Scientist: The target is a STAS/SEC14 domain-containing protein from Xanthomonadaceae: MAEPTFRIEYQRNGDTLRARFSGDNSALDTLVACWMALAEELRRDPPAALLVVDEMQGAAPDPDELAQFVQSMVGLGFEGVRVAYVEAYALQVPEAEVGEILAREQGFQVRVFGNEAAAAVWLRHGMA

The starting antibody Fv, numbered sequentially along each chain, is: VH: EVQLVESGGGLIQPGGSLRLSCAASGLTLSSSNMHWVRQAPGKGLEWVSVLLLNDKTNYADSVKGRFTISRNNSKNTLYLQMNSLRAEDTAIYYCARREGFALDSWGQGTLVTVSS VL: DIQMTQSPSSVSASVGDRVTITCRASQGIYFFLAWYQQKPGKAPQLLIYAASTLQSGVPPRFSGSGSGTDFTLTITSLQPEDFASYYCQQFYLNLRKTFGGGTKVEIK

How does it sit?

Colleague: The heavy chain's CDR-H1 and CDR-H2 gather around the target's Val74 loop. Light-chain aromatics and heavy-chain Phe101 cover the target helix bearing Ala33 and Met36. All structures and binding effects here are computed, not measured.

Scientist: Consider heavy-chain Asn33Gly/Leu52Asn. Asn33 hydrogen-bonds to the backbone of target Val74, and Leu52 rests against that valine. Does this raise, lower, or preserve binding?

Colleague: It lowers predicted binding, and the design has no reliable placement. Losing the hydrogen bond, the nonpolar contact, or both could be responsible.

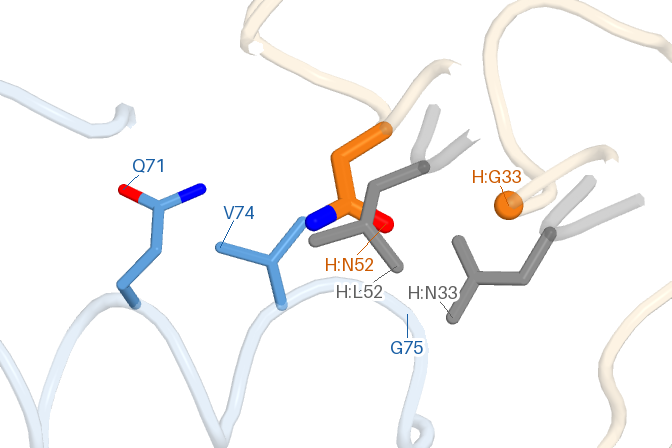
Heavy-chain Asn33Gly/Leu52Asn near target Gln71, Val74 and Gly75, with old side chains gray, new ones orange and target residues blue. In every panel, a dashed line is a polar contact in that particular model; some don't hold up in repeat predictions, and the text doesn't count them.

Scientist: Heavy-chain Leu53, in CDR-H2, lies against target Val74, Gly75 and Glu79. Is Leu53Ile predicted to strengthen or weaken binding?

Colleague: Neither; predicted binding stays about the same. Isoleucine keeps those contacts, probably because its size and greasiness are similar. The starting design remains our template.

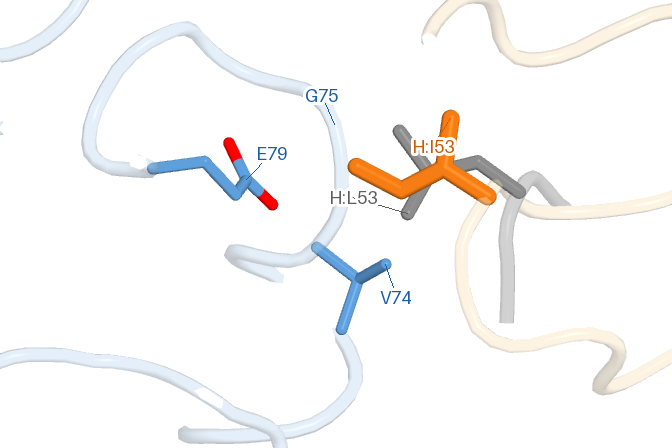
Heavy-chain Leu53Ile beside target Val74, Gly75 and Glu79.

Scientist: Light-chain Tyr30, in CDR-L1, touches target Met1, Phe6 and Ala33. Does heavy-chain Leu53Lys with light-chain Tyr30Ser do anything to binding?

Colleague: Yes, it is predicted to weaken it, leaving the pose uncertain. Lysine brings charge beside target Val74 and serine gives up an aromatic surface; either might hurt, despite target Glu79 nearby.

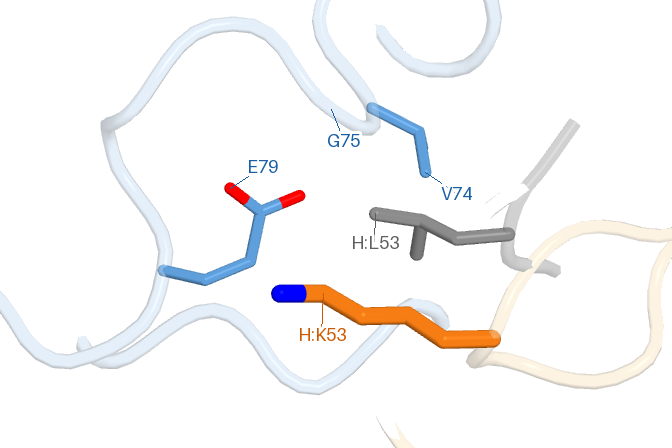
Heavy-chain Leu53Lys near target Val74, Gly75 and Glu79.

Scientist: What's your verdict on heavy-chain Asn33Arg with light-chain Tyr30Ile, replacing that backbone partner and that ring: help, hindrance, or neither?

Colleague: A predicted hindrance, without a dependable pose. Arginine may be too long for asparagine's place, and isoleucine may cover less than tyrosine, but their effects can't be separated.

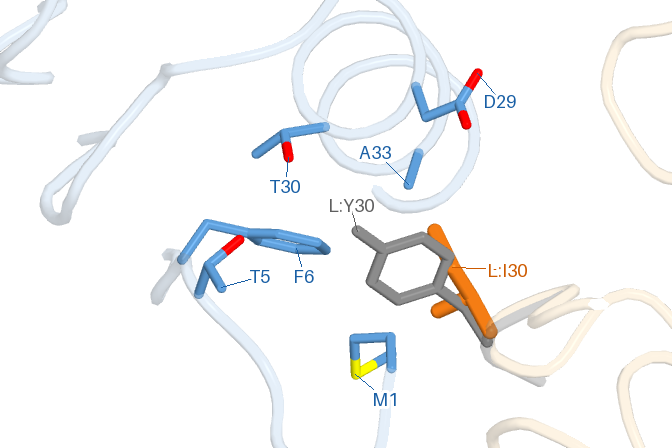
Light-chain Tyr30Ile, overlaid on the template's pose, near target Met1, Phe6 and Ala33.

Scientist: Light-chain Phe32 contacts target Ala33 and Met36, while framework Tyr49 grazes target Glu40 and Arg43. Would ordering light-chain Phe32Ile/Tyr49Phe give me a better binder?

Colleague: No, a worse one by prediction, with its placement unresolved. A flat ring may suit that helix better than a branched side chain, though the lost hydroxyl could matter too.

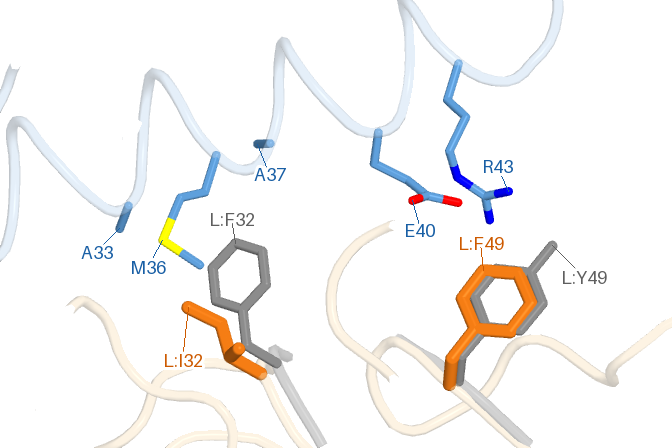
Light-chain Phe32Ile/Tyr49Phe, overlaid on the template's pose, near target Ala33, Met36, Glu40 and Arg43.

Scientist: Light-chain Asn94, in CDR-L3, touches target Ser72 and hydrogen-bonds to target Gln71's backbone. If light-chain Asn94Gly and heavy-chain Leu52Ile, beside target Val74, were the only differences from the template, would binding remain the same?

Colleague: No, it is expected to decrease, and no clear pose emerges. Glycine cannot make that side-chain hydrogen bond, and isoleucine's branching may fit differently.

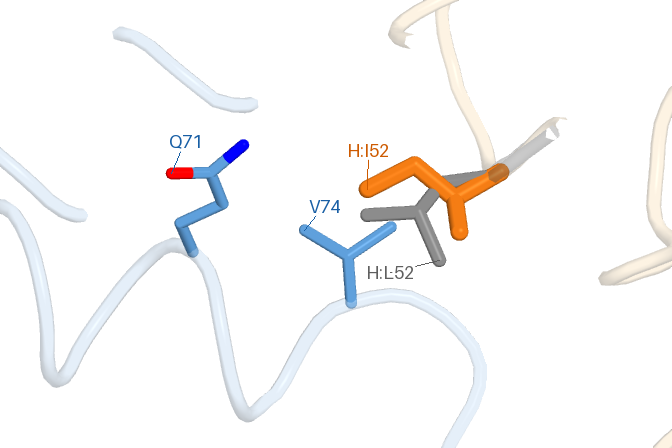
Heavy-chain Leu52Ile, overlaid on the template's pose, near target Gln71 and Val74.

Scientist: Light-chain Tyr92 touches target Asp29 and hydrogen-bonds to its backbone. Consider light-chain Tyr92Phe with heavy-chain Leu53Ile. Does binding rise, fall, or hold?

Colleague: Predicted binding rises, and this becomes the template. Phe92 loses the hydrogen bond but contacts target Asp29, Ala33 and Met36, while Ile53 keeps leucine's contacts. Since Leu53Ile alone is neutral, the gain probably comes from the ring settling onto nonpolar helix surface.

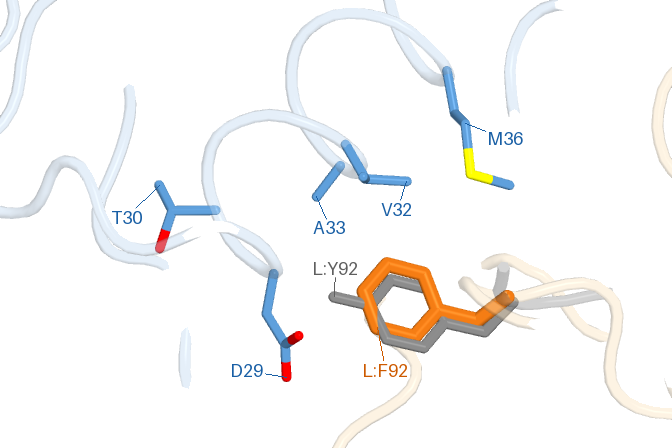
Light-chain Tyr92Phe beside target Asp29, Val32, Ala33 and Met36.

Scientist: Light-chain Gly28 only brushes target Glu3. Is light-chain Gly28Tyr with heavy-chain Asn33Leu, at the target's Val74 backbone, predicted to strengthen or weaken binding?

Colleague: Predicted to weaken it greatly, with no trustworthy pose. Leucine's side chain cannot hydrogen-bond, and tyrosine may crowd or distort CDR-L1. Every Asn33 replacement so far accompanies a loss, though always alongside another change.

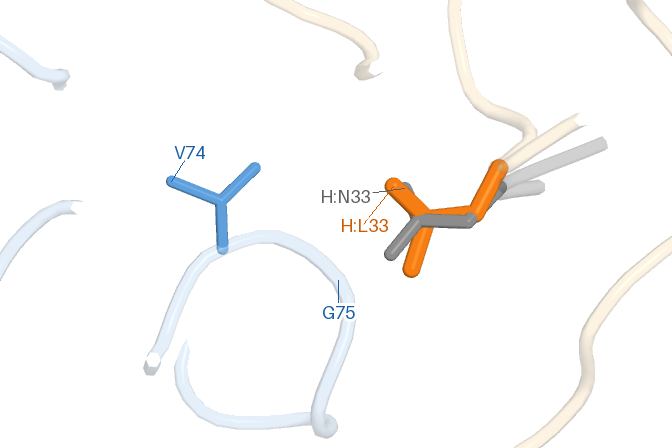
Heavy-chain Asn33Leu near target Val74 and Gly75.

Scientist: Heavy-chain Arg98, in CDR-H3, skims target Leu76, and light-chain Tyr30 now meets target Glu3, Phe6 and Ala33. Does heavy-chain Arg98Tyr with light-chain Tyr30Phe affect binding at all?

Colleague: Yes, modelled binding weakens sharply and the pose becomes doubtful. The hydroxyl of Tyr30 may matter, or a ring at heavy-chain 98 may disturb its loop.

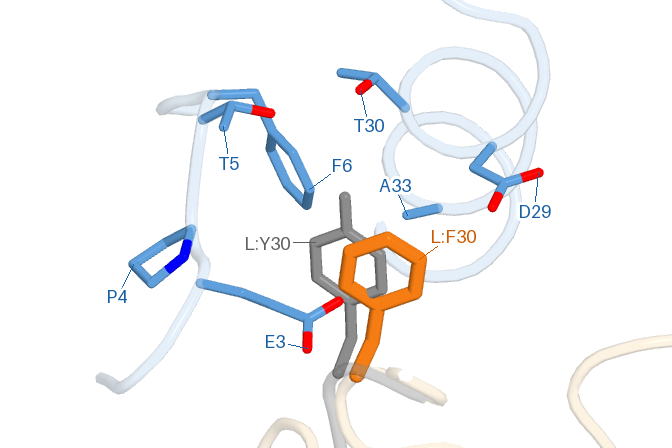
Light-chain Tyr30Phe, overlaid on the template's pose, near target Glu3, Phe6 and Ala33.

Scientist: Light-chain Phe91 makes only glancing contact with target Met36. Is Phe91Gly a help, a hindrance, or neither?

Colleague: Neither, really, in the prediction, so the template stays. Gly91 remains marginal, and light-chain Phe92 gains target Val32. Heavy-chain Glu99 loses a salt bridge to target Arg43, and heavy-chain Phe101 leaves target Met36 and Leu76. The gains and losses may offset each other.

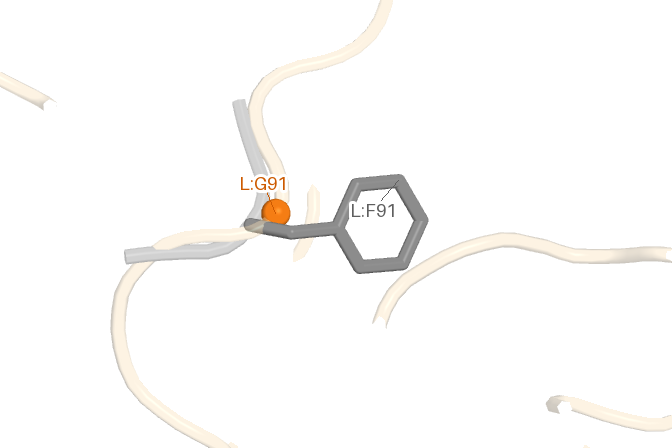
Light-chain Phe91Gly, with no target residue close enough to draw.

Scientist: Heavy-chain Asn54 touches target Val74 and hydrogen-bonds to target Gln106. Would heavy-chain Asn54Ser with light-chain Tyr30Trp, by target Phe6, give me a better binder?

Colleague: No, a far worse one is predicted, and it can't be placed reliably. Serine may fall short of the glutamine, or tryptophan may be too bulky.

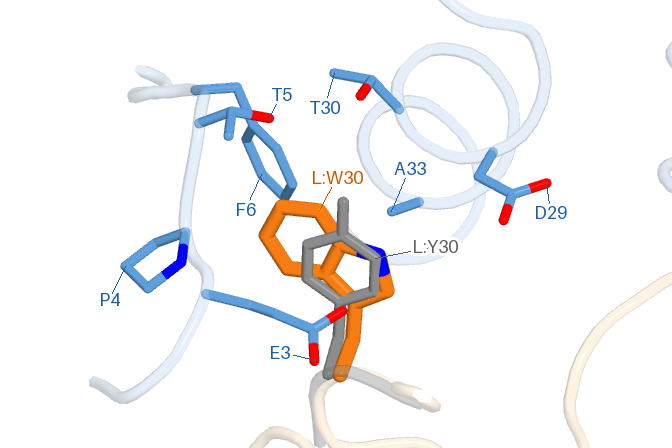
Light-chain Tyr30Trp, overlaid on the template's pose, near target Glu3, Phe6 and Ala33.

Scientist: If heavy-chain Arg98Gln, at that faint contact with target Leu76, were the only difference, would binding remain the same?

Colleague: No, computed binding increases, making this the template. Gln98 still only skims the leucine, so contacts don't explain it. Perhaps a smaller, uncharged polar side chain suits the loop better.

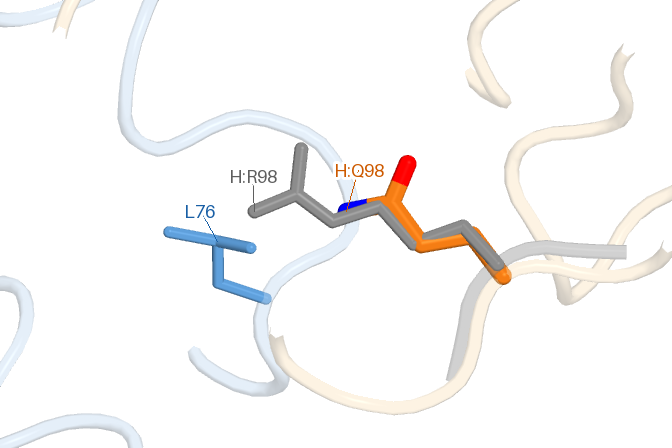
Heavy-chain Arg98Gln near target Leu76.

Scientist: Light-chain Phe92 now covers target Asp29, Val32, Ala33 and Met36. Consider Phe92Arg. Does it raise, lower, or preserve binding?

Colleague: It lowers predicted binding steeply, leaving no convincing pose. Although target Asp29 offers an opposite charge, this patch is mostly nonpolar and probably prefers an uncharged ring.

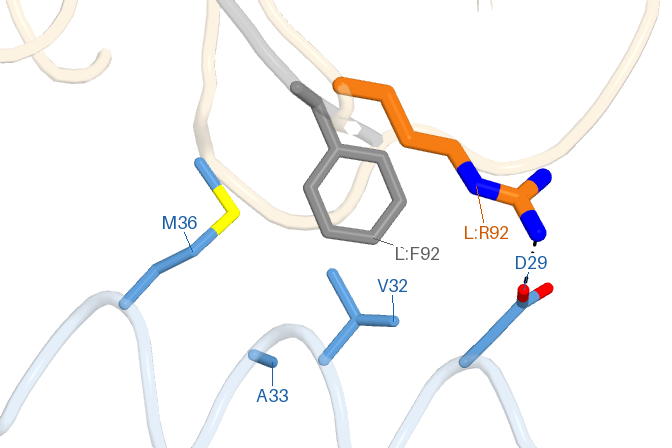
Light-chain Phe92Arg near target Asp29, Val32, Ala33 and Met36.

Scientist: In CDR-H3, heavy-chain Glu99 forms the salt bridge with target Arg43, while Leu103 has no lasting target contact. Is heavy-chain Glu99Asp/Leu103Phe predicted to strengthen or weaken binding?

Colleague: Predicted to strengthen it, and both changes join the template. Asp99 keeps the bridge, and Phe103 stays off the target. A shorter acid might hold the bridge more firmly, or the ring might brace the loop; the contacts don't settle it.

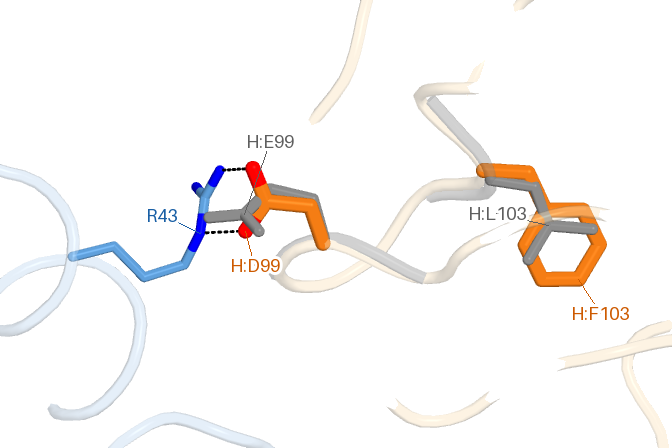
Heavy-chain Glu99Asp/Leu103Phe, shown with target Arg43.

Scientist: Heavy-chain Ser32, in CDR-H1, has no steady hold on the target, and light-chain Phe91 grazes target Met36. Does heavy-chain Ser32Tyr with light-chain Phe91Gly do anything to binding?

Colleague: Yes, it strengthens predicted binding, and both are carried forward. Neither position gains contacts. However, light-chain Asn94 gains contact with target Ser72 and hydrogen bonds to the target backbone at Ser72 and Val74, while heavy-chain Phe101 leaves target Met36 and Leu76. The effect looks indirect. Phe91Gly alone is neutral on an earlier template, so Tyr32 or the combination may be responsible.

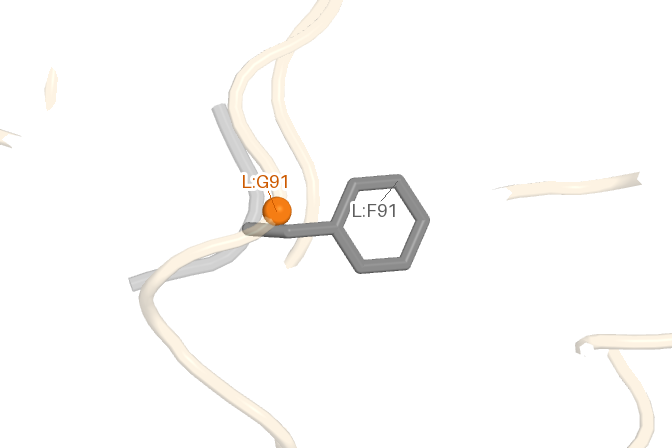
Light-chain Phe91Gly, with no target residue within drawing range.

Scientist: What's your verdict on heavy-chain Gln98Leu, at the edge of target Leu76, with light-chain Phe92Asp, replacing the ring over target Val32 and Ala33?

Colleague: A large predicted hindrance. The pose shifts, and neither new residue keeps steady target contact. Heavy-chain Lys56 loses target Gln71, and light-chain Asn94 loses target Ser72. Fresh contacts, such as light-chain Leu93 with target Val32, evidently don't compensate. Aspartate probably suits the nonpolar patch poorly and may repel target Asp29, though Leu98 could contribute.

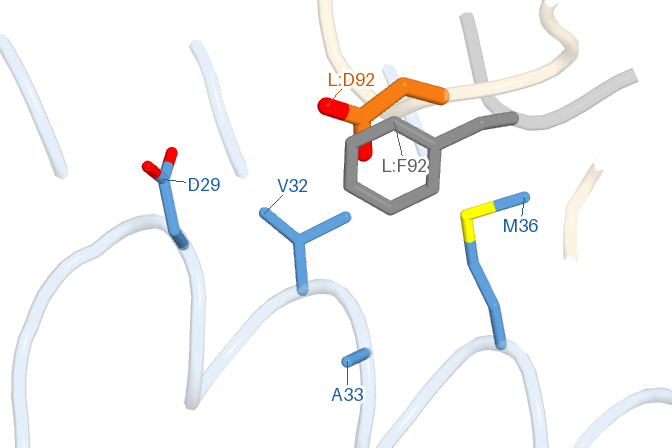
Light-chain Phe92Asp near target Asp29, Val32, Ala33 and Met36.

Scientist: Which design comes out best?

Colleague: The one with heavy-chain Ser32Tyr/Leu53Ile/Arg98Gln/Glu99Asp/Leu103Phe and light-chain Phe91Gly/Tyr92Phe. It has a confidently modelled interface and is predicted to bind far better than the start: VH: EVQLVESGGGLIQPGGSLRLSCAASGLTLSSYNMHWVRQAPGKGLEWVSVLLINDKTNYADSVKGRFTISRNNSKNTLYLQMNSLRAEDTAIYYCARQDGFAFDSWGQGTLVTVSS VL: DIQMTQSPSSVSASVGDRVTITCRASQGIYFFLAWYQQKPGKAPQLLIYAASTLQSGVPPRFSGSGSGTDFTLTITSLQPEDFASYYCQQGFLNLRKTFGGGTKVEIK

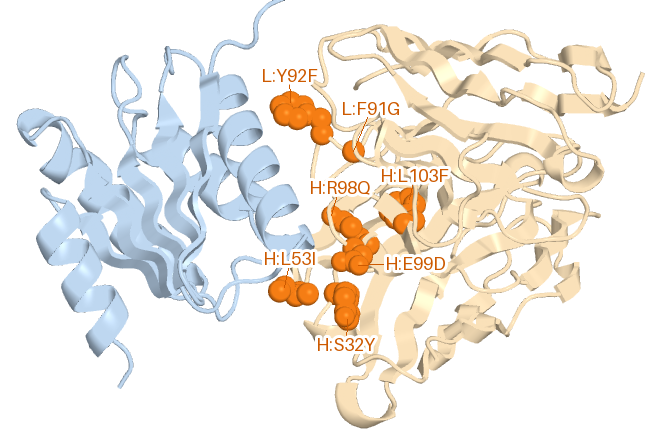
The final complex, with the target pale blue, the binder pale orange and changed side chains as orange spheres.

Scientist: So what does this target want from a binder?

Colleague: The predictions favor aromatic cover along the target helix from Asp29 to Ala37, supplied by light-chain Tyr30, Phe31, Phe32 and Phe92. Around target Val74, they favor aliphatic side chains at heavy-chain 52 and 53, with asparagines at heavy-chain 33 and light-chain 94 bonding to the backbone. Heavy-chain Asn54 reaches target Gln71 and Gln106. Further along the helix, heavy-chain Phe101 meets target Glu40, and an acid at heavy-chain 99 pairs with target Arg43. At heavy-chain 98, glutamine is preferred to arginine.

They argue against charge at light-chain 92. They also discourage replacing light-chain Tyr30 or those asparagines, though that evidence comes entirely from paired changes.